Engineer: The target is the leucine-responsive regulatory protein of Klebsiella, and the binder is a 63-residue minibinder.

Target sequence: MKLDAWDKKILQHLQHSNRLSQREIADLVSLSPSAVNRRIAALEEAGVVKTNVSIVDASKVGRPITIMVQVTIENERLDLLEEDKQRFVNCPQVQQVYYVTGDFDFLLVVNVRDMAEYEVLTRDLFFASGNIKSFRTIVSMQNAKQEMTVMIE

Starting binder: MTVREYWDALLDIAGKLLAFIEEQGNAPENYIEVDFNRERATMRLEGTPEAEAYFEELMRALQ

What is the site like?

Analyst: It is a strand edge beside a helical face. The binder's first strand pairs with target Phe135, Thr137 and Val139, while its first helix covers Met115, Tyr118 and Phe127. All structures and substitution effects here are inferred by computation, not measured.

Engineer: Could W7M, I32V and D35E cost the binder some of its grip?

Analyst: Yes, the predicted grip loosens, and no reliable docking emerges. Binder Trp7 originally lies against target Tyr118, Phe127 and Phe135, Ile32 against Val139, and Asp35 forms a salt bridge with Arg136. Losing the ring may leave that aromatic patch underfilled.

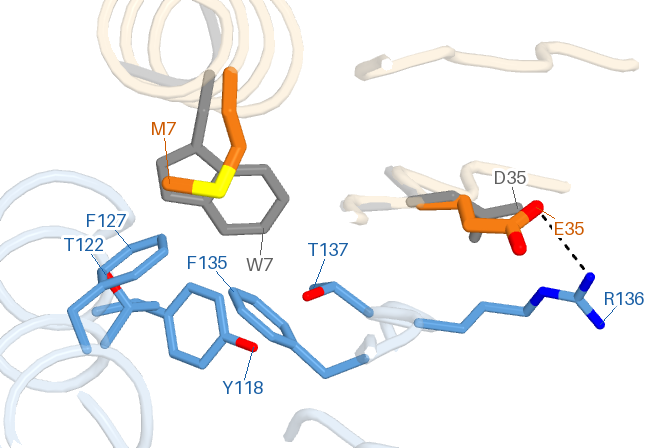
W7M and D35E near target Tyr118, Phe127, Phe135 and Arg136, with old side chains gray, new ones orange and target residues blue. Only one of the repeated predictions is pictured each time, with dashes for its possible hydrogen bonds; the text goes by what most predictions agree on, which may be fewer bonds.

Engineer: I'm worried D8K with E33Q might wreck binding. Should I be?

Analyst: No, binding should improve, making this variant the incumbent. Lysine at binder position 8 replaces an acid beside target Glu119, plausibly relieving repulsion, though it sits near the positive Arg123. Binder Gln33 still touches target Arg136 but gives up the salt bridge.

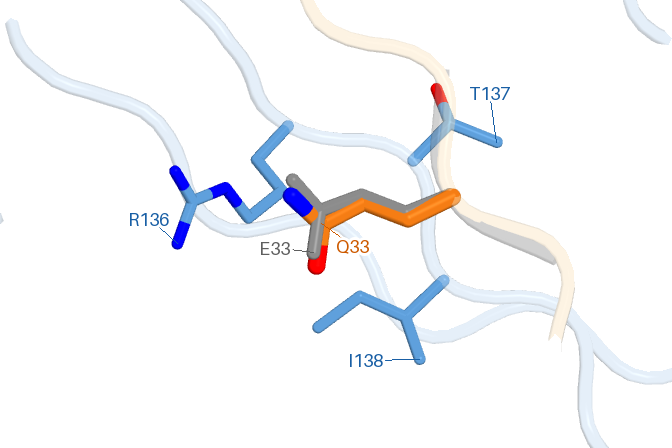
E33Q beside target Arg136, Thr137 and Ile138.

Engineer: Predict the consequence of L11K, G15W and D35E for target engagement.

Analyst: Probably much weaker engagement, with no trustworthy placement. Binder Leu11 rests on target Tyr118 and Glu119, and Gly15 grazes Met115. A partly buried charge and a bulky ring could both disrupt that fit, and lengthening Asp35 may disturb its salt bridge.

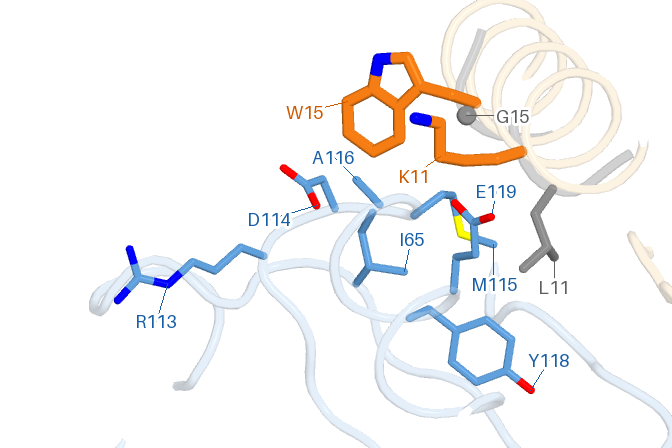
L11K and G15W near target Met115, Tyr118 and Glu119.

Engineer: Classify F36V with R38D: enhancing, neutral or detrimental?

Analyst: Detrimental, by prediction. Valine at binder position 36 still meets target Phe127 and Phe135, but offers less surface. In the binder's loop, Asp38 loses arginine's salt bridge to target Glu74 and only brushes Lys133. Either could account for the decline.

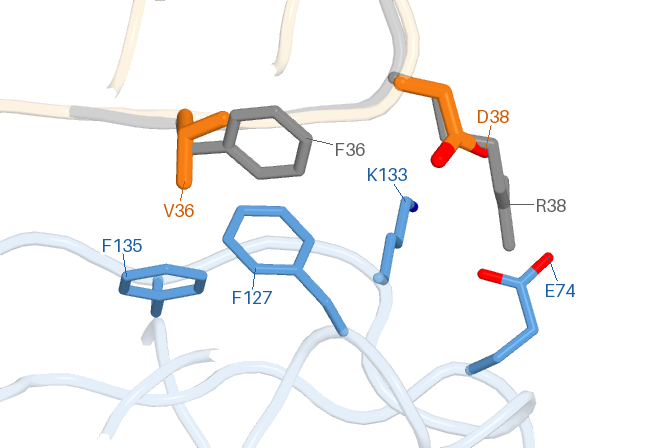
F36V and R38D with target Glu74, Phe127, Lys133 and Phe135.

Engineer: State how A14I, G15V and N37H alter the interaction.

Analyst: The modelled interaction is greatly diminished, and the binder's position becomes uncertain. Its small Ala14 and Gly15 face target Met115, where branched side chains may not fit. Binder Asn37 normally touches target Ser134, and histidine's effect there cannot be separated.

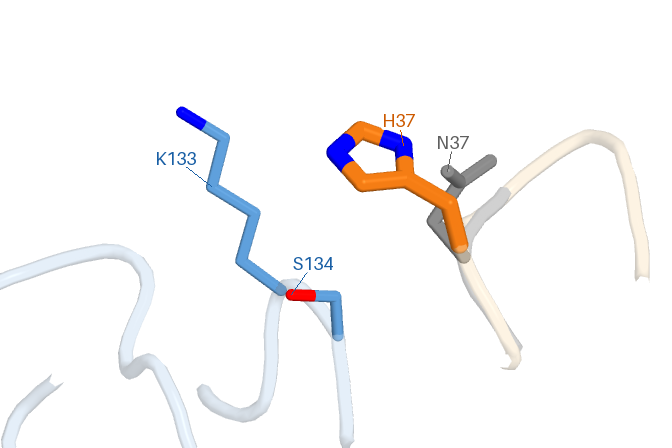
N37H near target Lys133 and Ser134.

Engineer: Could I21S with V34H loosen the grip?

Analyst: Yes, the computed grip loosens sharply, leaving no dependable complex. Serine removes the nonpolar bulk that binder Ile21 sets against target Met141. Binder Val34 hydrogen-bonds through its backbone to target Thr137, and a polar ring may unsettle that strand pairing.

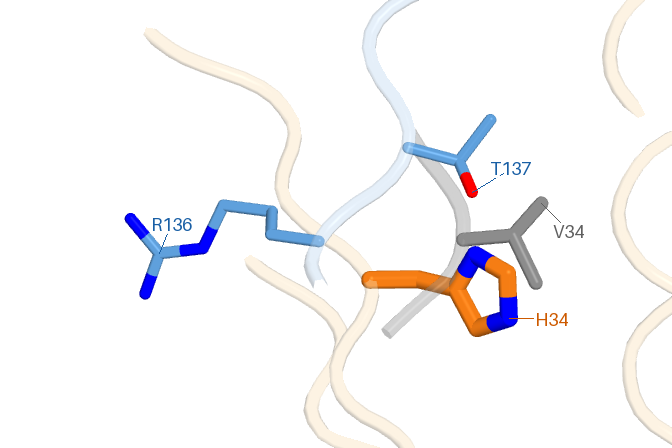
V34H beside target Arg136 and Thr137.

Engineer: Should I worry about L11V with V34I?

Analyst: No, predicted binding improves greatly, and both enter the incumbent. Binder position 11 shifts from target Tyr118 and Glu119 toward Met115, while Ile34 keeps the backbone bond to Thr137. A shorter helix residue and a larger strand residue may fit better together, though the contacts hardly explain so large a gain.

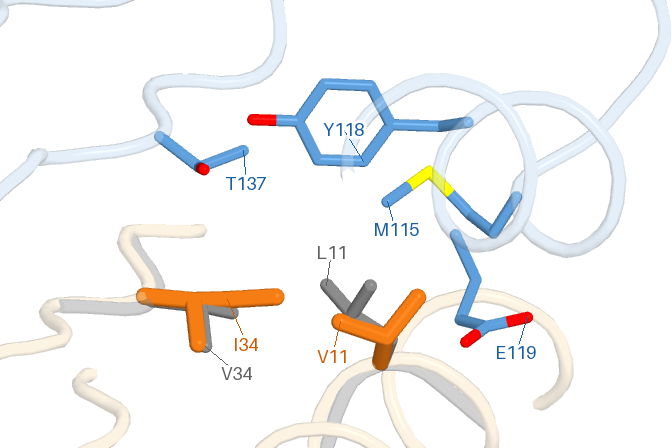
L11V and V34I with target Met115, Tyr118, Glu119 and Thr137.

Engineer: What do you predict for I21R with N30T?

Analyst: Probably no change in engagement, so neither is kept. Binder Arg21 preserves isoleucine's contact with target Met141 and adds a hydrogen bond to its backbone. Thr30 also meets Met141 more fully than asparagine does. These extra contacts bring no evident benefit.

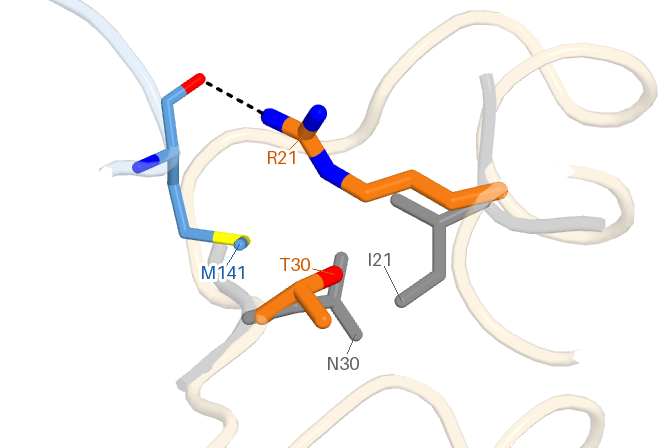
I21R and N30T around target Met141.

Engineer: How would you classify V3P with W7F?

Analyst: Neutral in the prediction, so the incumbent stays. Binder position 3 makes no lasting contact either way. Phe7 retains target Thr122, Phe127 and Phe135, while Val11 takes over its contact with Glu119. A smaller aromatic ring seems sufficient.

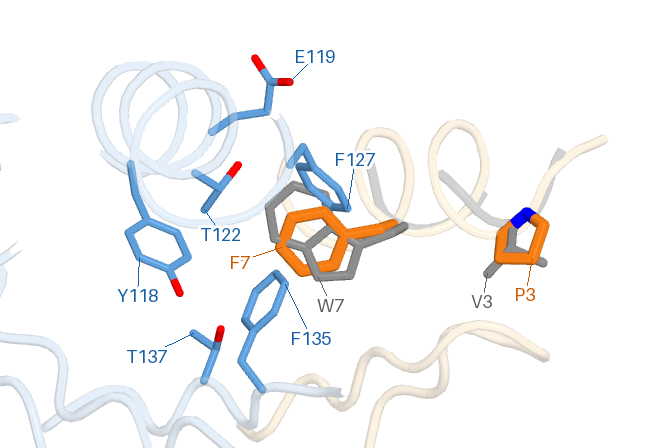
V3P and W7F, with target Glu119, Thr122, Phe127 and Phe135.

Engineer: How do I21R, Y31R and A61E alter the interaction?

Analyst: It is predicted to be greatly diminished. Binder Arg21 again bonds to target Met141, which Leu18 stops touching. Position 31 only skims Met141 before and after, and position 61, on the second helix, stays off the interface. The contacts explain little, so the binder's own fold may be suffering.

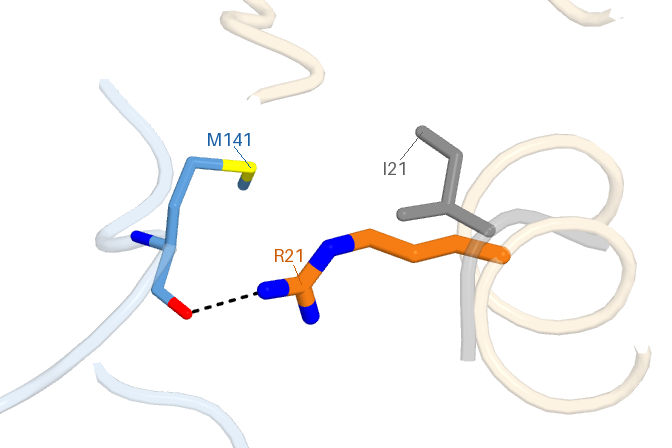
I21R next to target Met141.

Engineer: Could L18G, P28I and F36T cost some grip?

Analyst: Yes, a great deal in the prediction. Glycine strips away binder Leu18's contacts with target Ile65, Met115 and Val139, and may destabilize the helix. Thr36 keeps phenylalanine's partners with less nonpolar surface. Ile28 now meets target Gln142, but binder Ala14 and Ile32 lose side-chain contacts, and new hydrogen bonds elsewhere do not compensate.

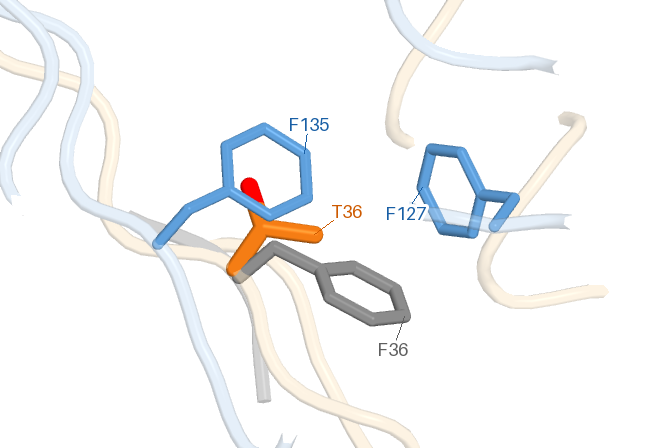
F36T against target Phe127 and Phe135.

Engineer: Might K8N, P28S and F36W wreck binding?

Analyst: No, they should enhance it, and all three are carried forward. Binder Trp36 keeps target Phe127 and Phe135 and adds Ser134, suggesting that a broader ring suits this patch. Asn8 still touches target Glu119, and Ser28 remains marginal. Binder Arg38 also gains a bond to target Ile132's backbone, so no single substitution earns the credit.

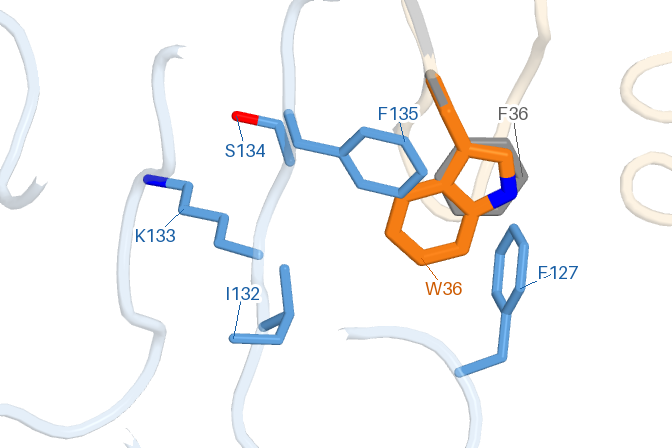
F36W among target Phe127, Ile132, Ser134 and Phe135.

Engineer: Predict the consequence of R4M, A14E and Q33K.

Analyst: Probably far weaker engagement, without a credible bound arrangement. Binder Arg4 lies on target Phe127, Ala14 on Met115 and Gln33 on Arg136. The variant would put an acid against methionine and a positive charge beside arginine, both plausible liabilities.

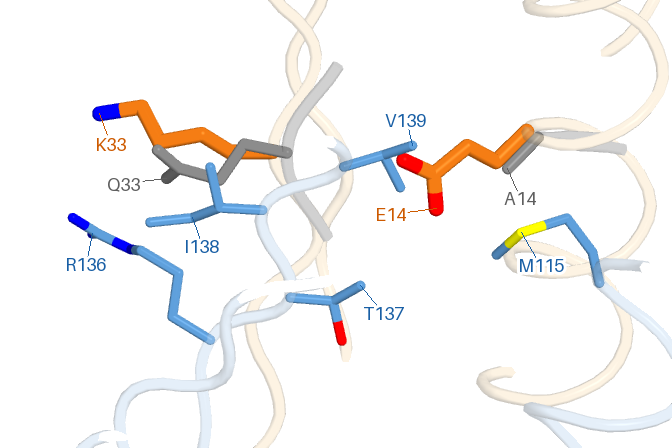
A14E and Q33K near target Met115 and Arg136.

Engineer: Is D35L with N37S enhancing, neutral or detrimental?

Analyst: It is computed to be detrimental. Binder Leu35 touches target Arg136 but cannot keep aspartate's salt bridge, and Ser37 has less contact with Ser134. Binder Gln33 picks up a hydrogen bond to Arg136, apparently too little to compensate.

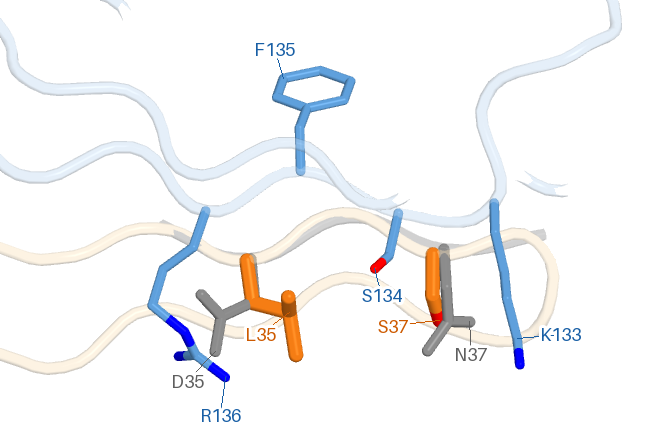
D35L and N37S along target Lys133 through Arg136.

Engineer: State the effect of A14Q with I21V.

Analyst: The predicted interaction is greatly diminished. Binder Gln14 reaches beyond target Met115 to Val139, while Ile32 loses both its backbone bond and its side-chain contact there. Glutamine may be wedging the strands apart. The shorter Val21 also retains little contact with target Met141.

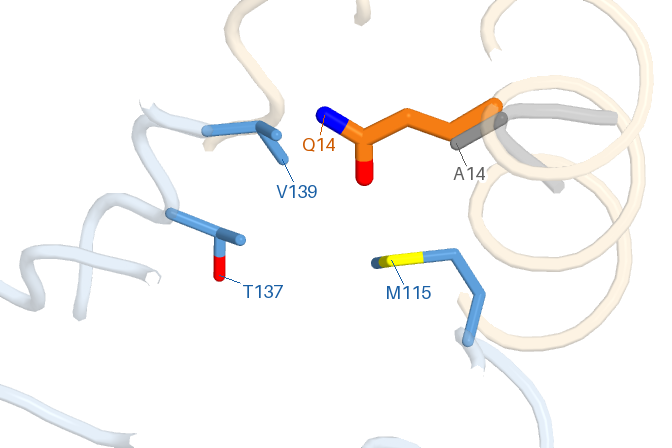
A14Q near target Met115, Thr137 and Val139.

Engineer: Could W7F, I21R and E29V cost the binder some grip?

Analyst: No, the predicted grip tightens, giving a new incumbent. Binder Phe7 leaves target Tyr118 to Val11 and keeps its other partners. Arg21 bonds to target Met141's backbone as Leu18 loses touch with that residue, and Val29 newly brushes it. W7F and I21R each appear in an earlier neutral variant, so the gain may depend on E29V or on the combination.

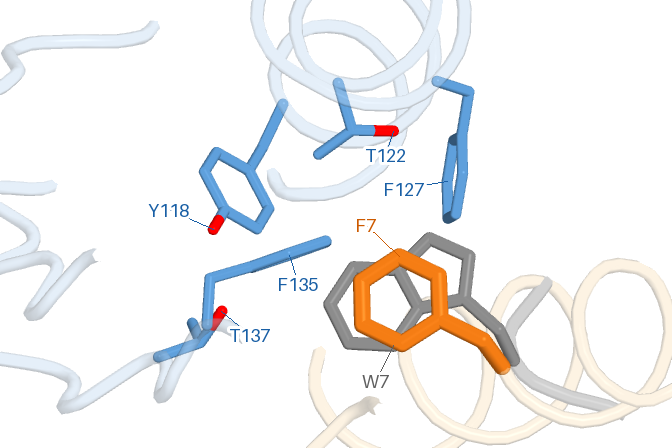
W7F among target Tyr118, Thr122, Phe127 and Phe135.

Engineer: Which design is best overall?

Analyst: That incumbent, predicted to bind far better than the start, with a confidently modelled interface.

Final binder: MTVREYFNALVDIAGKLLAFREEQGNASVNYIQIDWNRERATMRLEGTPEAEAYFEELMRALQ

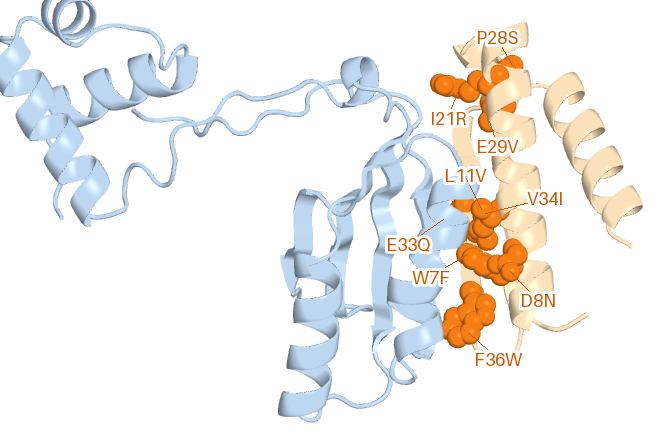
The final complex, with the target pale blue, the binder pale orange and side chains that differ from the start as orange spheres.

Engineer: What does this target want from a binder?

Analyst: The predictions favor backbone pairing from binder positions 32, 34 and 36 to target Val139, Thr137 and Phe135, with isoleucine at 32 and 34. They favor aromatic rings at 7 and 36 against target Phe127 and Phe135, and compact Val11 and Ala14, plus Leu18, around Met115. Among the binder's polar residues, they favor Asp35 opposite target Arg136, neutral Asn8 beside Glu119, and Arg21 and Arg38 bonding to target backbone.

They disfavor bulk at binder positions 14 and 15, charge at 11 or 14, smaller side chains at 18, 21 or 36, and losing the acid at 35. Every variant changes several residues at once, so these preferences remain inferences.